The target is a bacterial carbonic anhydrase: MAGNQRYVAGQLVHHHQSSKRIRAIATGQHPFAIILGCADSRVPPEIIFDQGLGDLFVIRVAGNILDDAILGSIEYAVKELGTSLVLVLGHERCGAVAATVKHAEVLGHISILLNAIQPAVDRVKHEPGDLLDNAVRANIKLVVEQLKSSLPVAELIQQNRVKIVGAQYNLDRGAVEMIT

The starting design is a 93-residue helical minibinder: GMSLREALEFLRENGSEMSFSAMFEFIMRVHLQNGDDKQENAAVAFIMNTNIALSRIEAALEAAGDYDEDEIHEILLEELLERFEEFLDRHGL

Structure prediction before any mutation:
């Protein structure tokens, strides 16, 4: 009873802003920021930033990794929509990073995710502290580096048309810590 | 260009007529135009974390049911302005 009432109240709280946002989006897409985030259901940028950074261009993939389709989406948002901020948003206790740290045996295309994360794990595996936490932060840094070094994106940065930053969402505090 | 302190004063005068998405976009745009690498990530953190905080305060106020939409807006605006001023003071801006 209480949990259902809180859920319904939470939905009602956001409906007014959703209706206003729907009308604003209908006239055209003008995202303020691109969020490259994890697919983890606990980290939905649209809900976390409900009071809005403006419209968001949201890309989600397990482990907040980078590939050619994600690069194309970011380039599109910068070039065609004029978006000038990219936030690579990782989070504490990311399952894809954890699986990579554990050398999980995986089948099929999940290996693409773990292979993309492995260089970040390798960078920090000898550092003191919690390996998973270190690897999550290192993976954010790796993705930021990969974005900055991609030729079309690097040119956009040099032209002052886009800025790329990395951050970690803390699941317990519900707060963002900049990683750079 | 406009300083972040001038942006704070602009929002004090005009924020009652602005959406929060417009206010945060305005703050970020002023920040990016100033080009101060030293404060760069701190300003992004301020914007992101303040946005999260306001969303939670709004949800709590709406659940309580004691406030209309305009009252909620003013409460959230006051919180934004307080956090923005504290951020600027902390960073010597």
């Amino acid at each position: 009873m209480a949990g259902n009432q809180r859920y319904v109240a939470g939905q009602l709280v956001h409906h007014h802003q959703s209706s206003k946002r729907i009308r604003a989006i209908a006239t055209g897409q003008h995202p303020f920021a691109i969020i490259l985030g994890c697919a983890d259901s606990r980290v939905p940028p649209e809900i976390i930033f409900d009071q809005g950074l403006g419209d968001l261009f949201v890309i989600r993939v397990a482990g907040n990794i980078l590939d050619d389709a994600i690069l194309g989406s970011i380039e599109y948002a910068v070039k065609e929509l004029g978006t000038s901020l990219v936030l690579v948003l990782g989070h504490e206790r990311c399952g894809a990073v954890a699986a990579t740290v554990k050398h999980a045996e995986v089948l099929g295309h999940i290996s693409i995710l773990l292979n993309a994360i492995q260089p970040a794990v390798d960078r920090v595996k000898h550092e003191p502290g919690d390996l998973l936490d270190n690897a999550v932060r290192a993976n954010i840094k790796l993705v930021v580096e990969q974005l900055k070094s991609s030729l079309p994106v690097a040119e956009l940065i040099q032209q002052n048309r886009v800025k790329i930053v990395g951050a970690q969402y803390n699941l317990d505090r519900g707060a963002v810590e900049m990683i750079t | 260009g406009m300083s972040l302190r001038e942006a704070l004063e602009f929002l004090r005068e005009n924020g009652s007529e602005m959406s929060f998405s417009a206010m945060f976009e305005f703050i970020m745009r002023v920040h990016l135009q100033n080009g101060d690498d030293k404060q760069e990530n701190a300003a992004v953190a301020f914007i992101m974390n303040t946005n999260i905080a306001l969303s939670r305060i709004e949800a709590a106020l709406e659940a309580a049911g004691d406030y209309d939409e305009d009252e909620i807006h003013e409460i959230l605006l006051e919180e934004l302005l307080e956090r923005f001023e504290e951020f600027l003071d902390r960073h010597g801006l």

The binder's second and third helices lie across a largely hydrophobic site. The target contributes Leu85, Leu87, Val165 and Met178 from its strands, Ile48 and Phe49 from a helix, and Phe32 from a loop, with the charged Lys163 alongside.

All structures and effects on binding here are a prediction model's plausible estimates, and none has been measured. Each variant is made from, and compared with, the best design so far, called the template.

## Variant 1

L32M, M48K and L76A together are predicted to be very harmful, and no reliable pose emerges. In the template, Leu32 rests against the target's Lys163, Met48 lies on its Phe49 and Leu87, and Leu76 has no consistent contact. Burying a lysine's charge in that hydrophobic patch is the likeliest problem, though it is not tested alone.

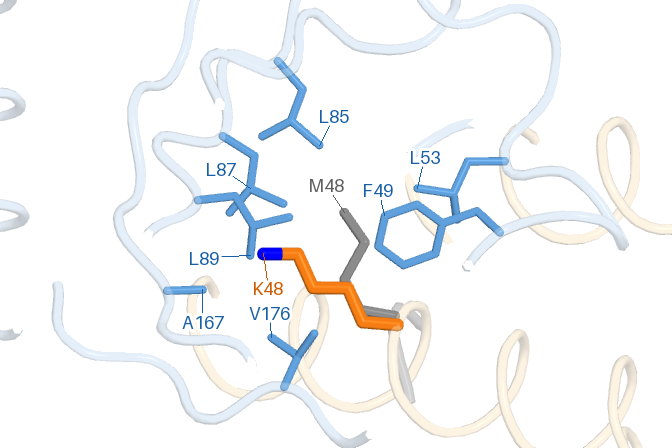
M48K overlaid on the template's pose near the target's Phe49 and Leu87, with the old side chain gray, the new one orange and target residues blue. Each close-up shows one of several predicted models, with close polar atoms joined by dashes; the description keeps to bonds found in a majority of the models.

## Variant 2

With E40D, computed binding goes up. Like the glutamate, Asp40 lies against the target's Lys163 and forms a salt bridge with it, perhaps with less flexibility to lose because it is shorter. Elsewhere, the binder's Asp70 gains a salt bridge to the target's Lys20. This variant becomes the template.

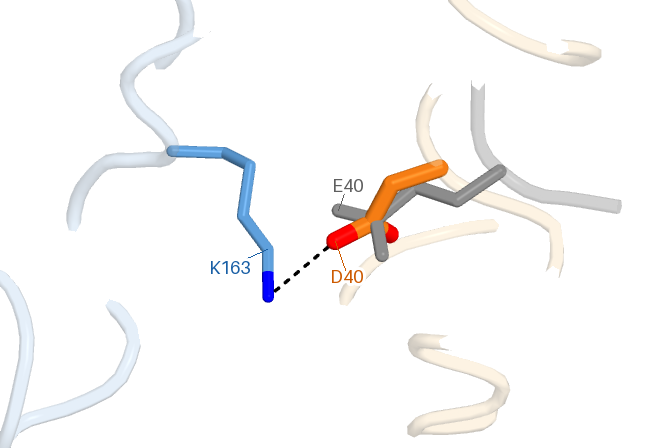
E40D beside the target's Lys163.

## Variant 3

The pair F20D and A59E is expected to give a far weaker binder, which the model cannot place with confidence. The template's Phe20 covers the target's Leu53, while Ala59 only grazes its Gln51. Swapping a ring for a carboxylate beside a leucine probably costs more than the peripheral change.

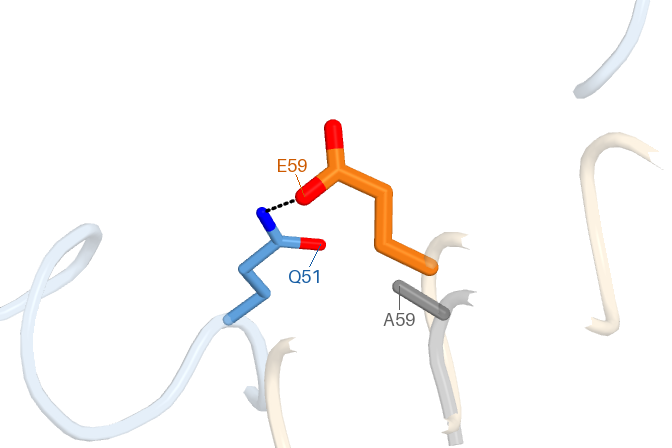
A59E near the target's Gln51.

## Variant 4

I52V alone is predicted to be severely damaging. The binder's Ile52 nestles against the target's Ile48 and Phe49; with valine, no dependable pose remains. Valine is just one carbon smaller, which suggests that this spot needs to be filled closely.

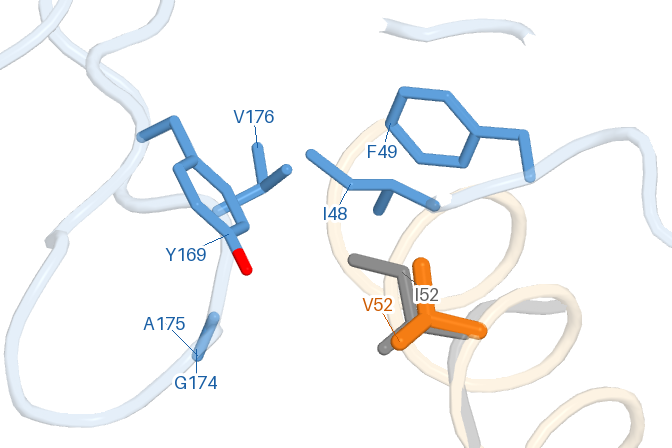
I52V overlaid on the template's pose, near the target's Ile48 and Phe49.

## Variant 5

Combining E25D, N49E and E69F sends computed binding sharply down and leaves the pose uncertain. In the template, Glu25 touches the target's His30 and Phe32, Asn49 hydrogen-bonds to the backbone of its Val176, and Glu69 skims its Ser18 and Lys20. Glutamate cannot donate a hydrogen bond as asparagine can, one possible cause among several.

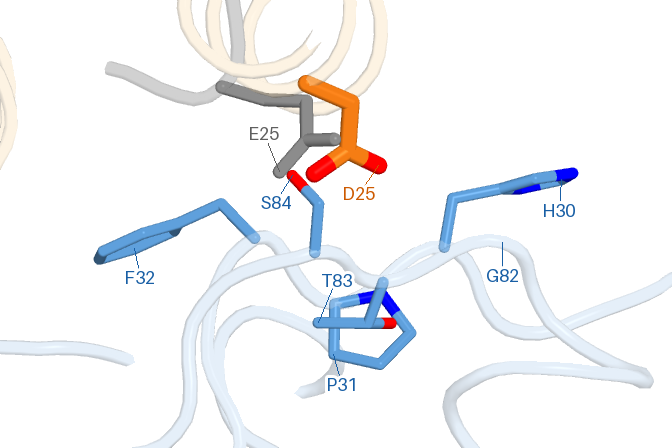
E25D near the target's His30 and Phe32.

## Variant 6

F24H with D37Q is predicted to be strongly harmful, yielding no trustworthy pose. The binder's Phe24 normally meets the target's Phe32, and Asp37 pairs with the target's Lys163. Histidine is a more polar ring and glutamine lacks a charge, so either could be responsible.

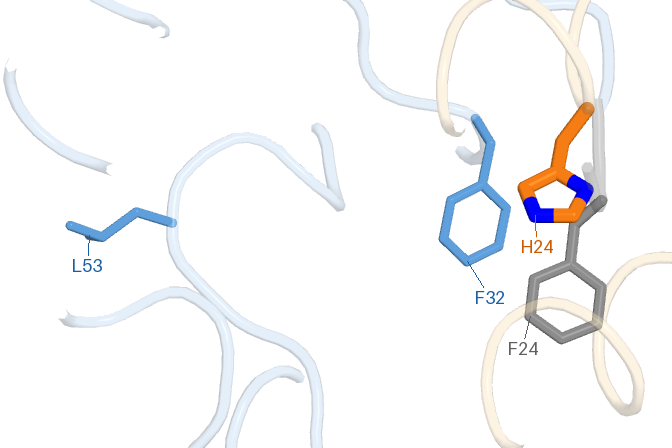
F24H with the target's Phe32 and Leu53.

## Variant 7

D37E, V44L and E58D make what is expected to be a much weaker binder. Glu37 loses aspartate's salt bridge to the target's Lys163. Leu44 keeps the target's Val165 and Met178 but leaves its Leu85, and Asp58 sits near the like charge of its Asp50.

The pose shifts, and the binder's Leu32 loses a backbone hydrogen bond to the target's Asn160. Crowding at position 44 and charge repulsion may both contribute.

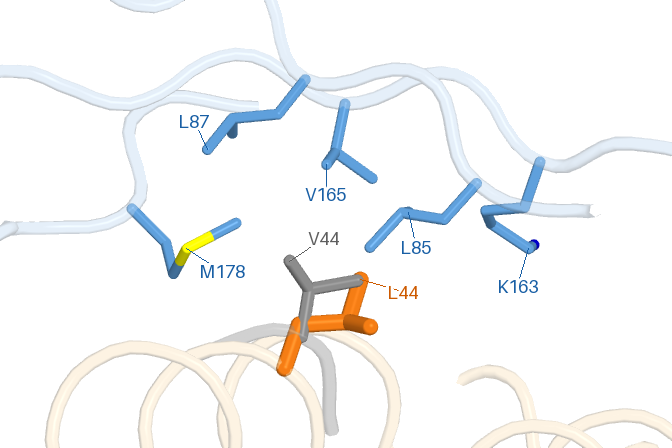
V44L among the target's Leu85, Val165 and Met178.

## Variant 8

Under I52V and D70A, computed binding falls steeply, with no credible pose. Alanine cannot keep Asp70's salt bridge to the target's Lys20, but shortening Ile52 against the target's Ile48 and Phe49 was already enough for such a result.

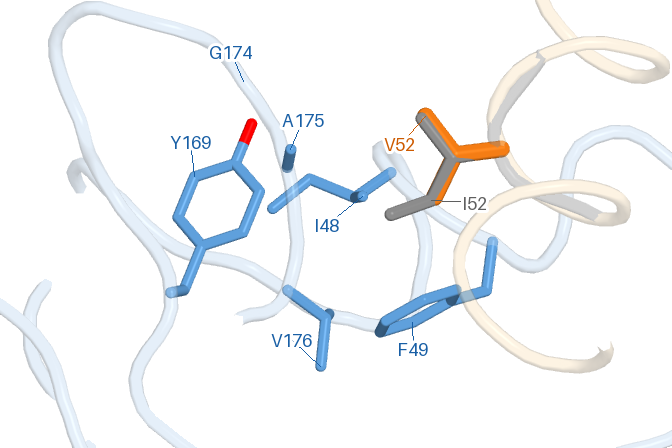
I52V on the template's pose, beside the target's Ile48, Phe49 and Val176.

## Variant 9

R29W plus E69D is predicted to be highly damaging, and the binder finds no settled position. The template's Arg29 hydrogen-bonds to the backbone of the target's Gly82, which a bulky, rigid tryptophan may be unable to do. Glu69 makes only glancing contact, so it seems the lesser suspect.

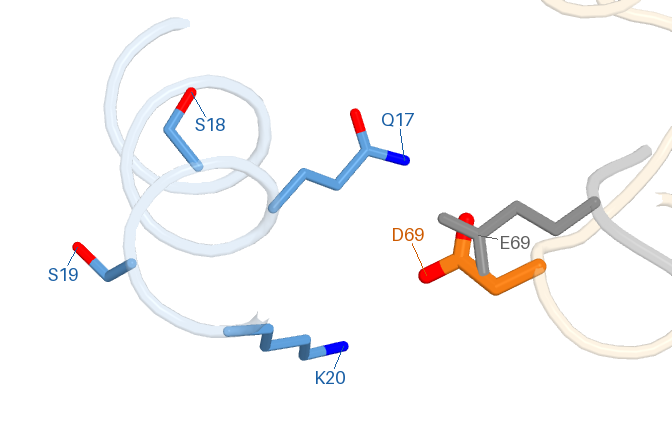
E69D near the target's Ser18 and Lys20.

## Variant 10

Computed binding drops heavily with S21D, N41D and N49S, and the pose is unresolved. The template's Ser21 hydrogen-bonds to the backbone of the target's His30 and Asp55, Asn41 touches its Met178, and Asn49 bonds to its Val176 backbone. Aspartate at 21 could be repelled by that Asp55, and serine at 49 may fall short.

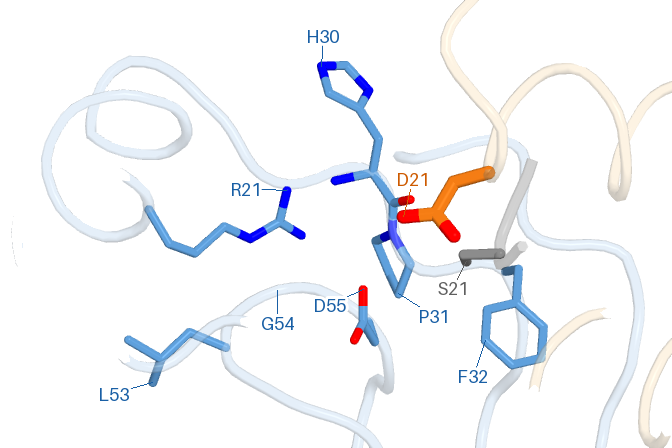
S21D near the target's His30, Gly54 and Asp55.

## Variant 11

N41D with V44A is predicted to be advantageous. Asp41 stays on the target's Met178 and adds a hydrogen bond to its Thr180. Ala44 gives up that methionine but still touches the target's Leu85 and Val165.

The pose shifts, bringing the binder's Met28 onto the target's Ser84, while the Leu32 backbone bond and the Asp70 salt bridge disappear. The smaller alanine may let the helix settle differently, but neither mutation can be credited alone. Both pass into the new template.

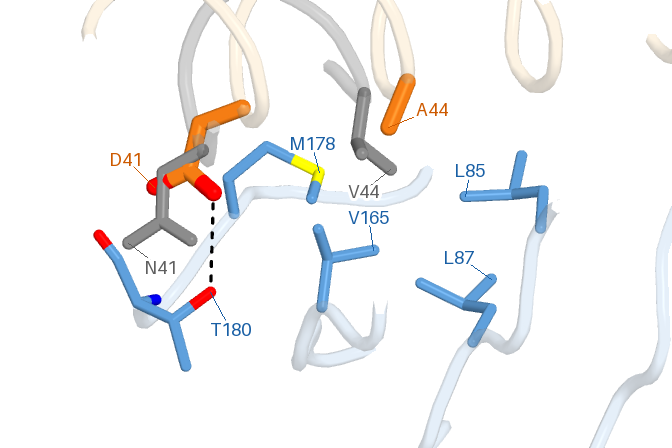
V44A and N41D with the target's Leu85, Val165, Met178 and Thr180.

## Variant 12

E25S, D37E and S55N are together predicted to be very harmful, leaving no convincing pose. In the template, Glu25 hydrogen-bonds to the target's His30, Asp37 pairs with its Lys163, and Ser55 brushes its Leu53. Serine may be too short to replace Glu25, and glutamate at 37 missed the salt bridge in variant 7.

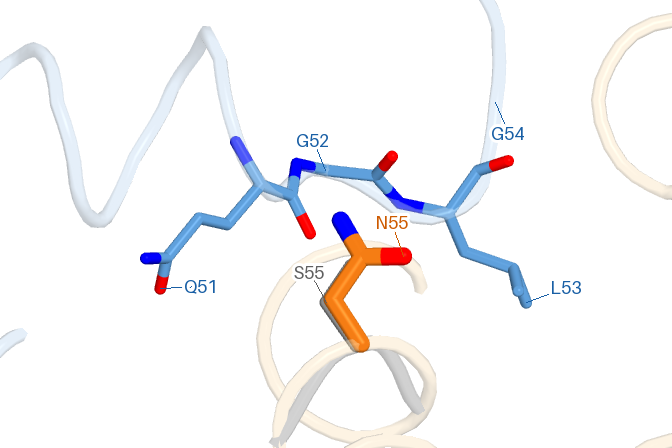
S55N overlaid on the template's pose, near the target's Gln51 and Leu53.

## Variant 13

With R29K, D41L and A43V, the design is expected to be a stronger binder. Lys29 preserves the hydrogen bond to the backbone of the target's Gly82. Leu41 gives up aspartate's hydrogen bond but spreads over the target's Val165, Met178 and Thr180, while position 43 still has no lasting contact.

As the pose adjusts, the binder's Leu32 regains its bond to the target's Asn160, and His73 meets the target's Lys20. Leucine's hydrophobic coverage is a plausible, though unisolated, source of the gain. All three mutations are carried forward.

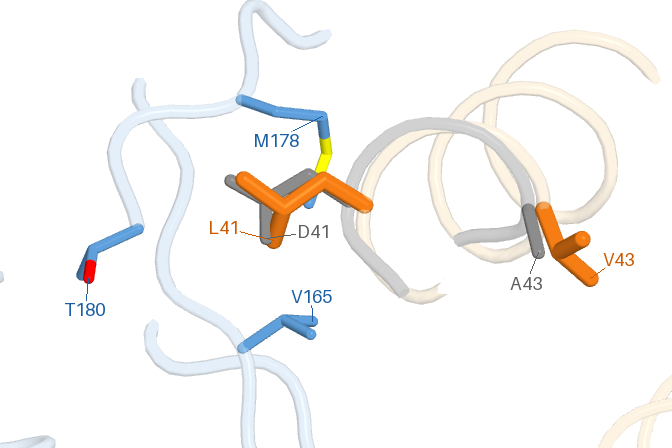
D41L and A43V, shown with the target's Val165, Met178 and Thr180.

## Variant 14

S21A, Q39H and I52M lower computed binding greatly. Ala21 has no hydroxyl and loses serine's bond to the backbone of the target's Asp55. Met52 keeps the target's Phe49 but misses its Ile48, and position 39 remains out of contact. The binder's Leu41 also slips off the target's Met178. Isoleucine's shape may matter as much as its hydrophobicity, although the serine loss could explain the drop too.

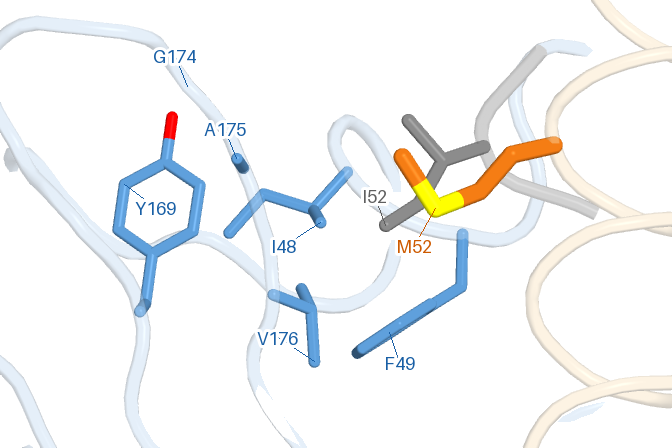
I52M beside the target's Ile48 and Phe49.

## Variant 15

The set M28A, L41I and E69R is predicted to be badly damaging, with no clear pose. The template's Met28 spans the target's Ser84, Leu85 and Lys163, where alanine would probably leave a gap. Isoleucine reshapes Leu41's contact with the target's strands, and arginine at 69 would put a like charge beside the target's Arg21.

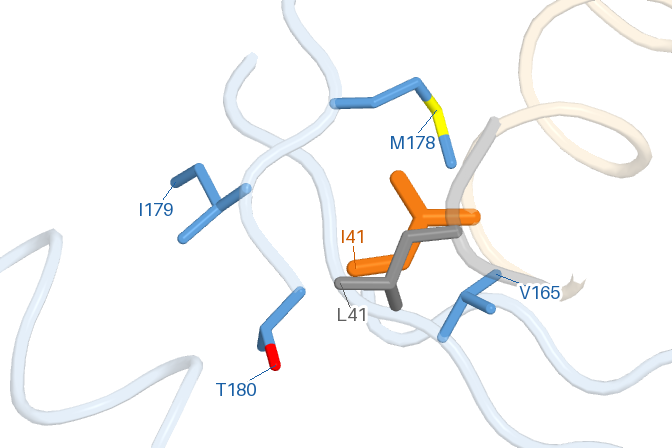
L41I near the target's Val165, Met178 and Thr180.

## Variant 16

A far weaker binder is expected from F24N, A44K and R56N, and its placement is unreliable. The template's Phe24 lies on the target's Phe32, Ala44 on its Leu85 and Val165, and Arg56 hydrogen-bonds to its Tyr169 and Gly174 backbone. Lost aromatic contact, a buried charge and shortened reach are each plausible causes.

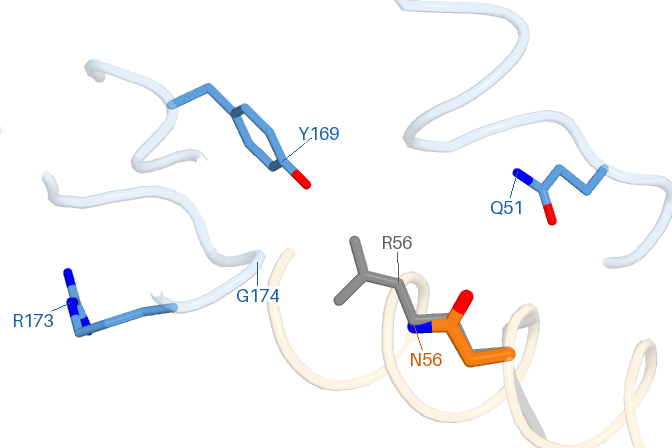
R56N overlaid on the template's pose, near the target's Tyr169 and Gly174.

## Variant 17

S19T and E58K are predicted to be tolerated, with little net change. Neither serine nor threonine at 19 holds a target contact. Lys58 leans on the target's Leu53, which glutamate only grazed, while the binder's Leu54 leaves it, so the changes may offset each other. The template stays as it is.

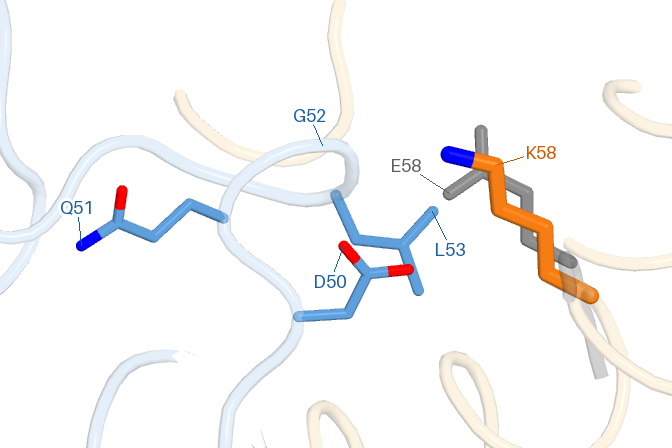
E58K near the target's Asp50 and Leu53.

## Variant 18

On its own, S55N is predicted to be very harmful. Where serine made only faint contact, Asn55 hydrogen-bonds to the target's Gln51 and Ile48 backbone. But the pose shifts: the binder's Arg56 loses its bond to the target's Tyr169, Asn49 leaves the target's Ala175, and His73 leaves its Lys20. The new bonds apparently come at the expense of the overall fit.

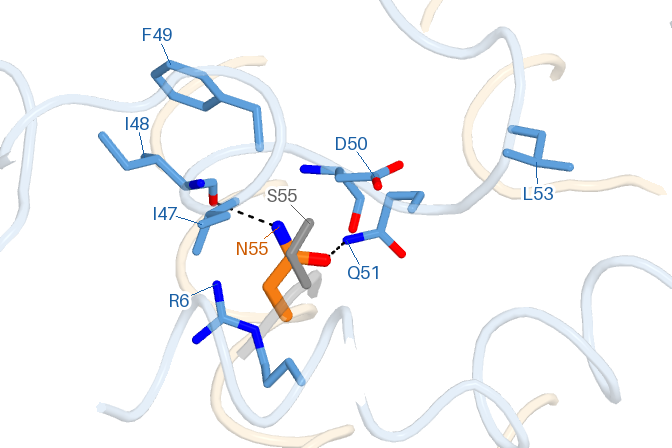
S55N with the target's Ile48 and Gln51.

## What the target wants

The best design overall is variant 13: GMSLREALEFLRENGSEMSFSAMFEFIMKVHLQNGDDKQDLAVAAFIMNTNIALSRIEAALEAAGDYDEDEIHEILLEELLERFEEFLDRHGL

It carries R29K, E40D, N41L, A43V and V44A. Its modelled interface is confident, and it is predicted to bind far better than the starting design.

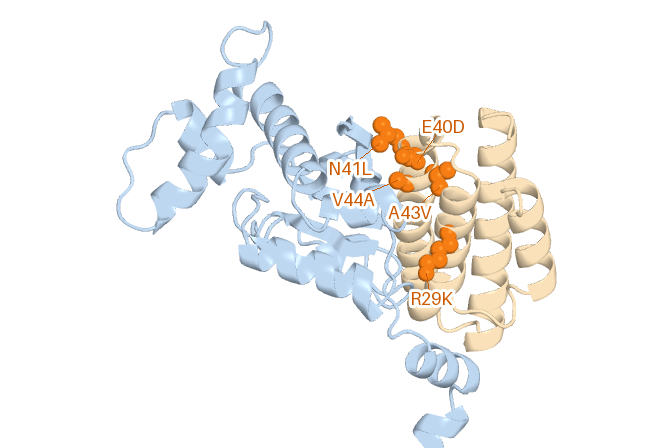
The final complex, with the target pale blue, the binder pale orange and side chains that differ from the start as orange spheres.

The predictions favor a closely fitted hydrophobic center. The binder's Ile52 and Met48 cover the target's Phe49, Phe24 meets its Phe32, and Phe20 its Leu53. Over the target's strands, they favor Met28 and Leu41 alongside a small Ala44.

Around this center, the favored binder has aspartates at 37 and 40 for the target's Lys163, and hydrogen-bonding side chains at 21, 29, 49 and 56 for the target's backbone. Binder positions 19 and 58 appear to allow some freedom.

The clearest things to avoid are shortening Ile52 and enlarging Ser55 to asparagine, each predicted to be damaging alone. Combined mutations also argue, less directly, against charges at 20, 44 or 48 and against extra bulk at 44.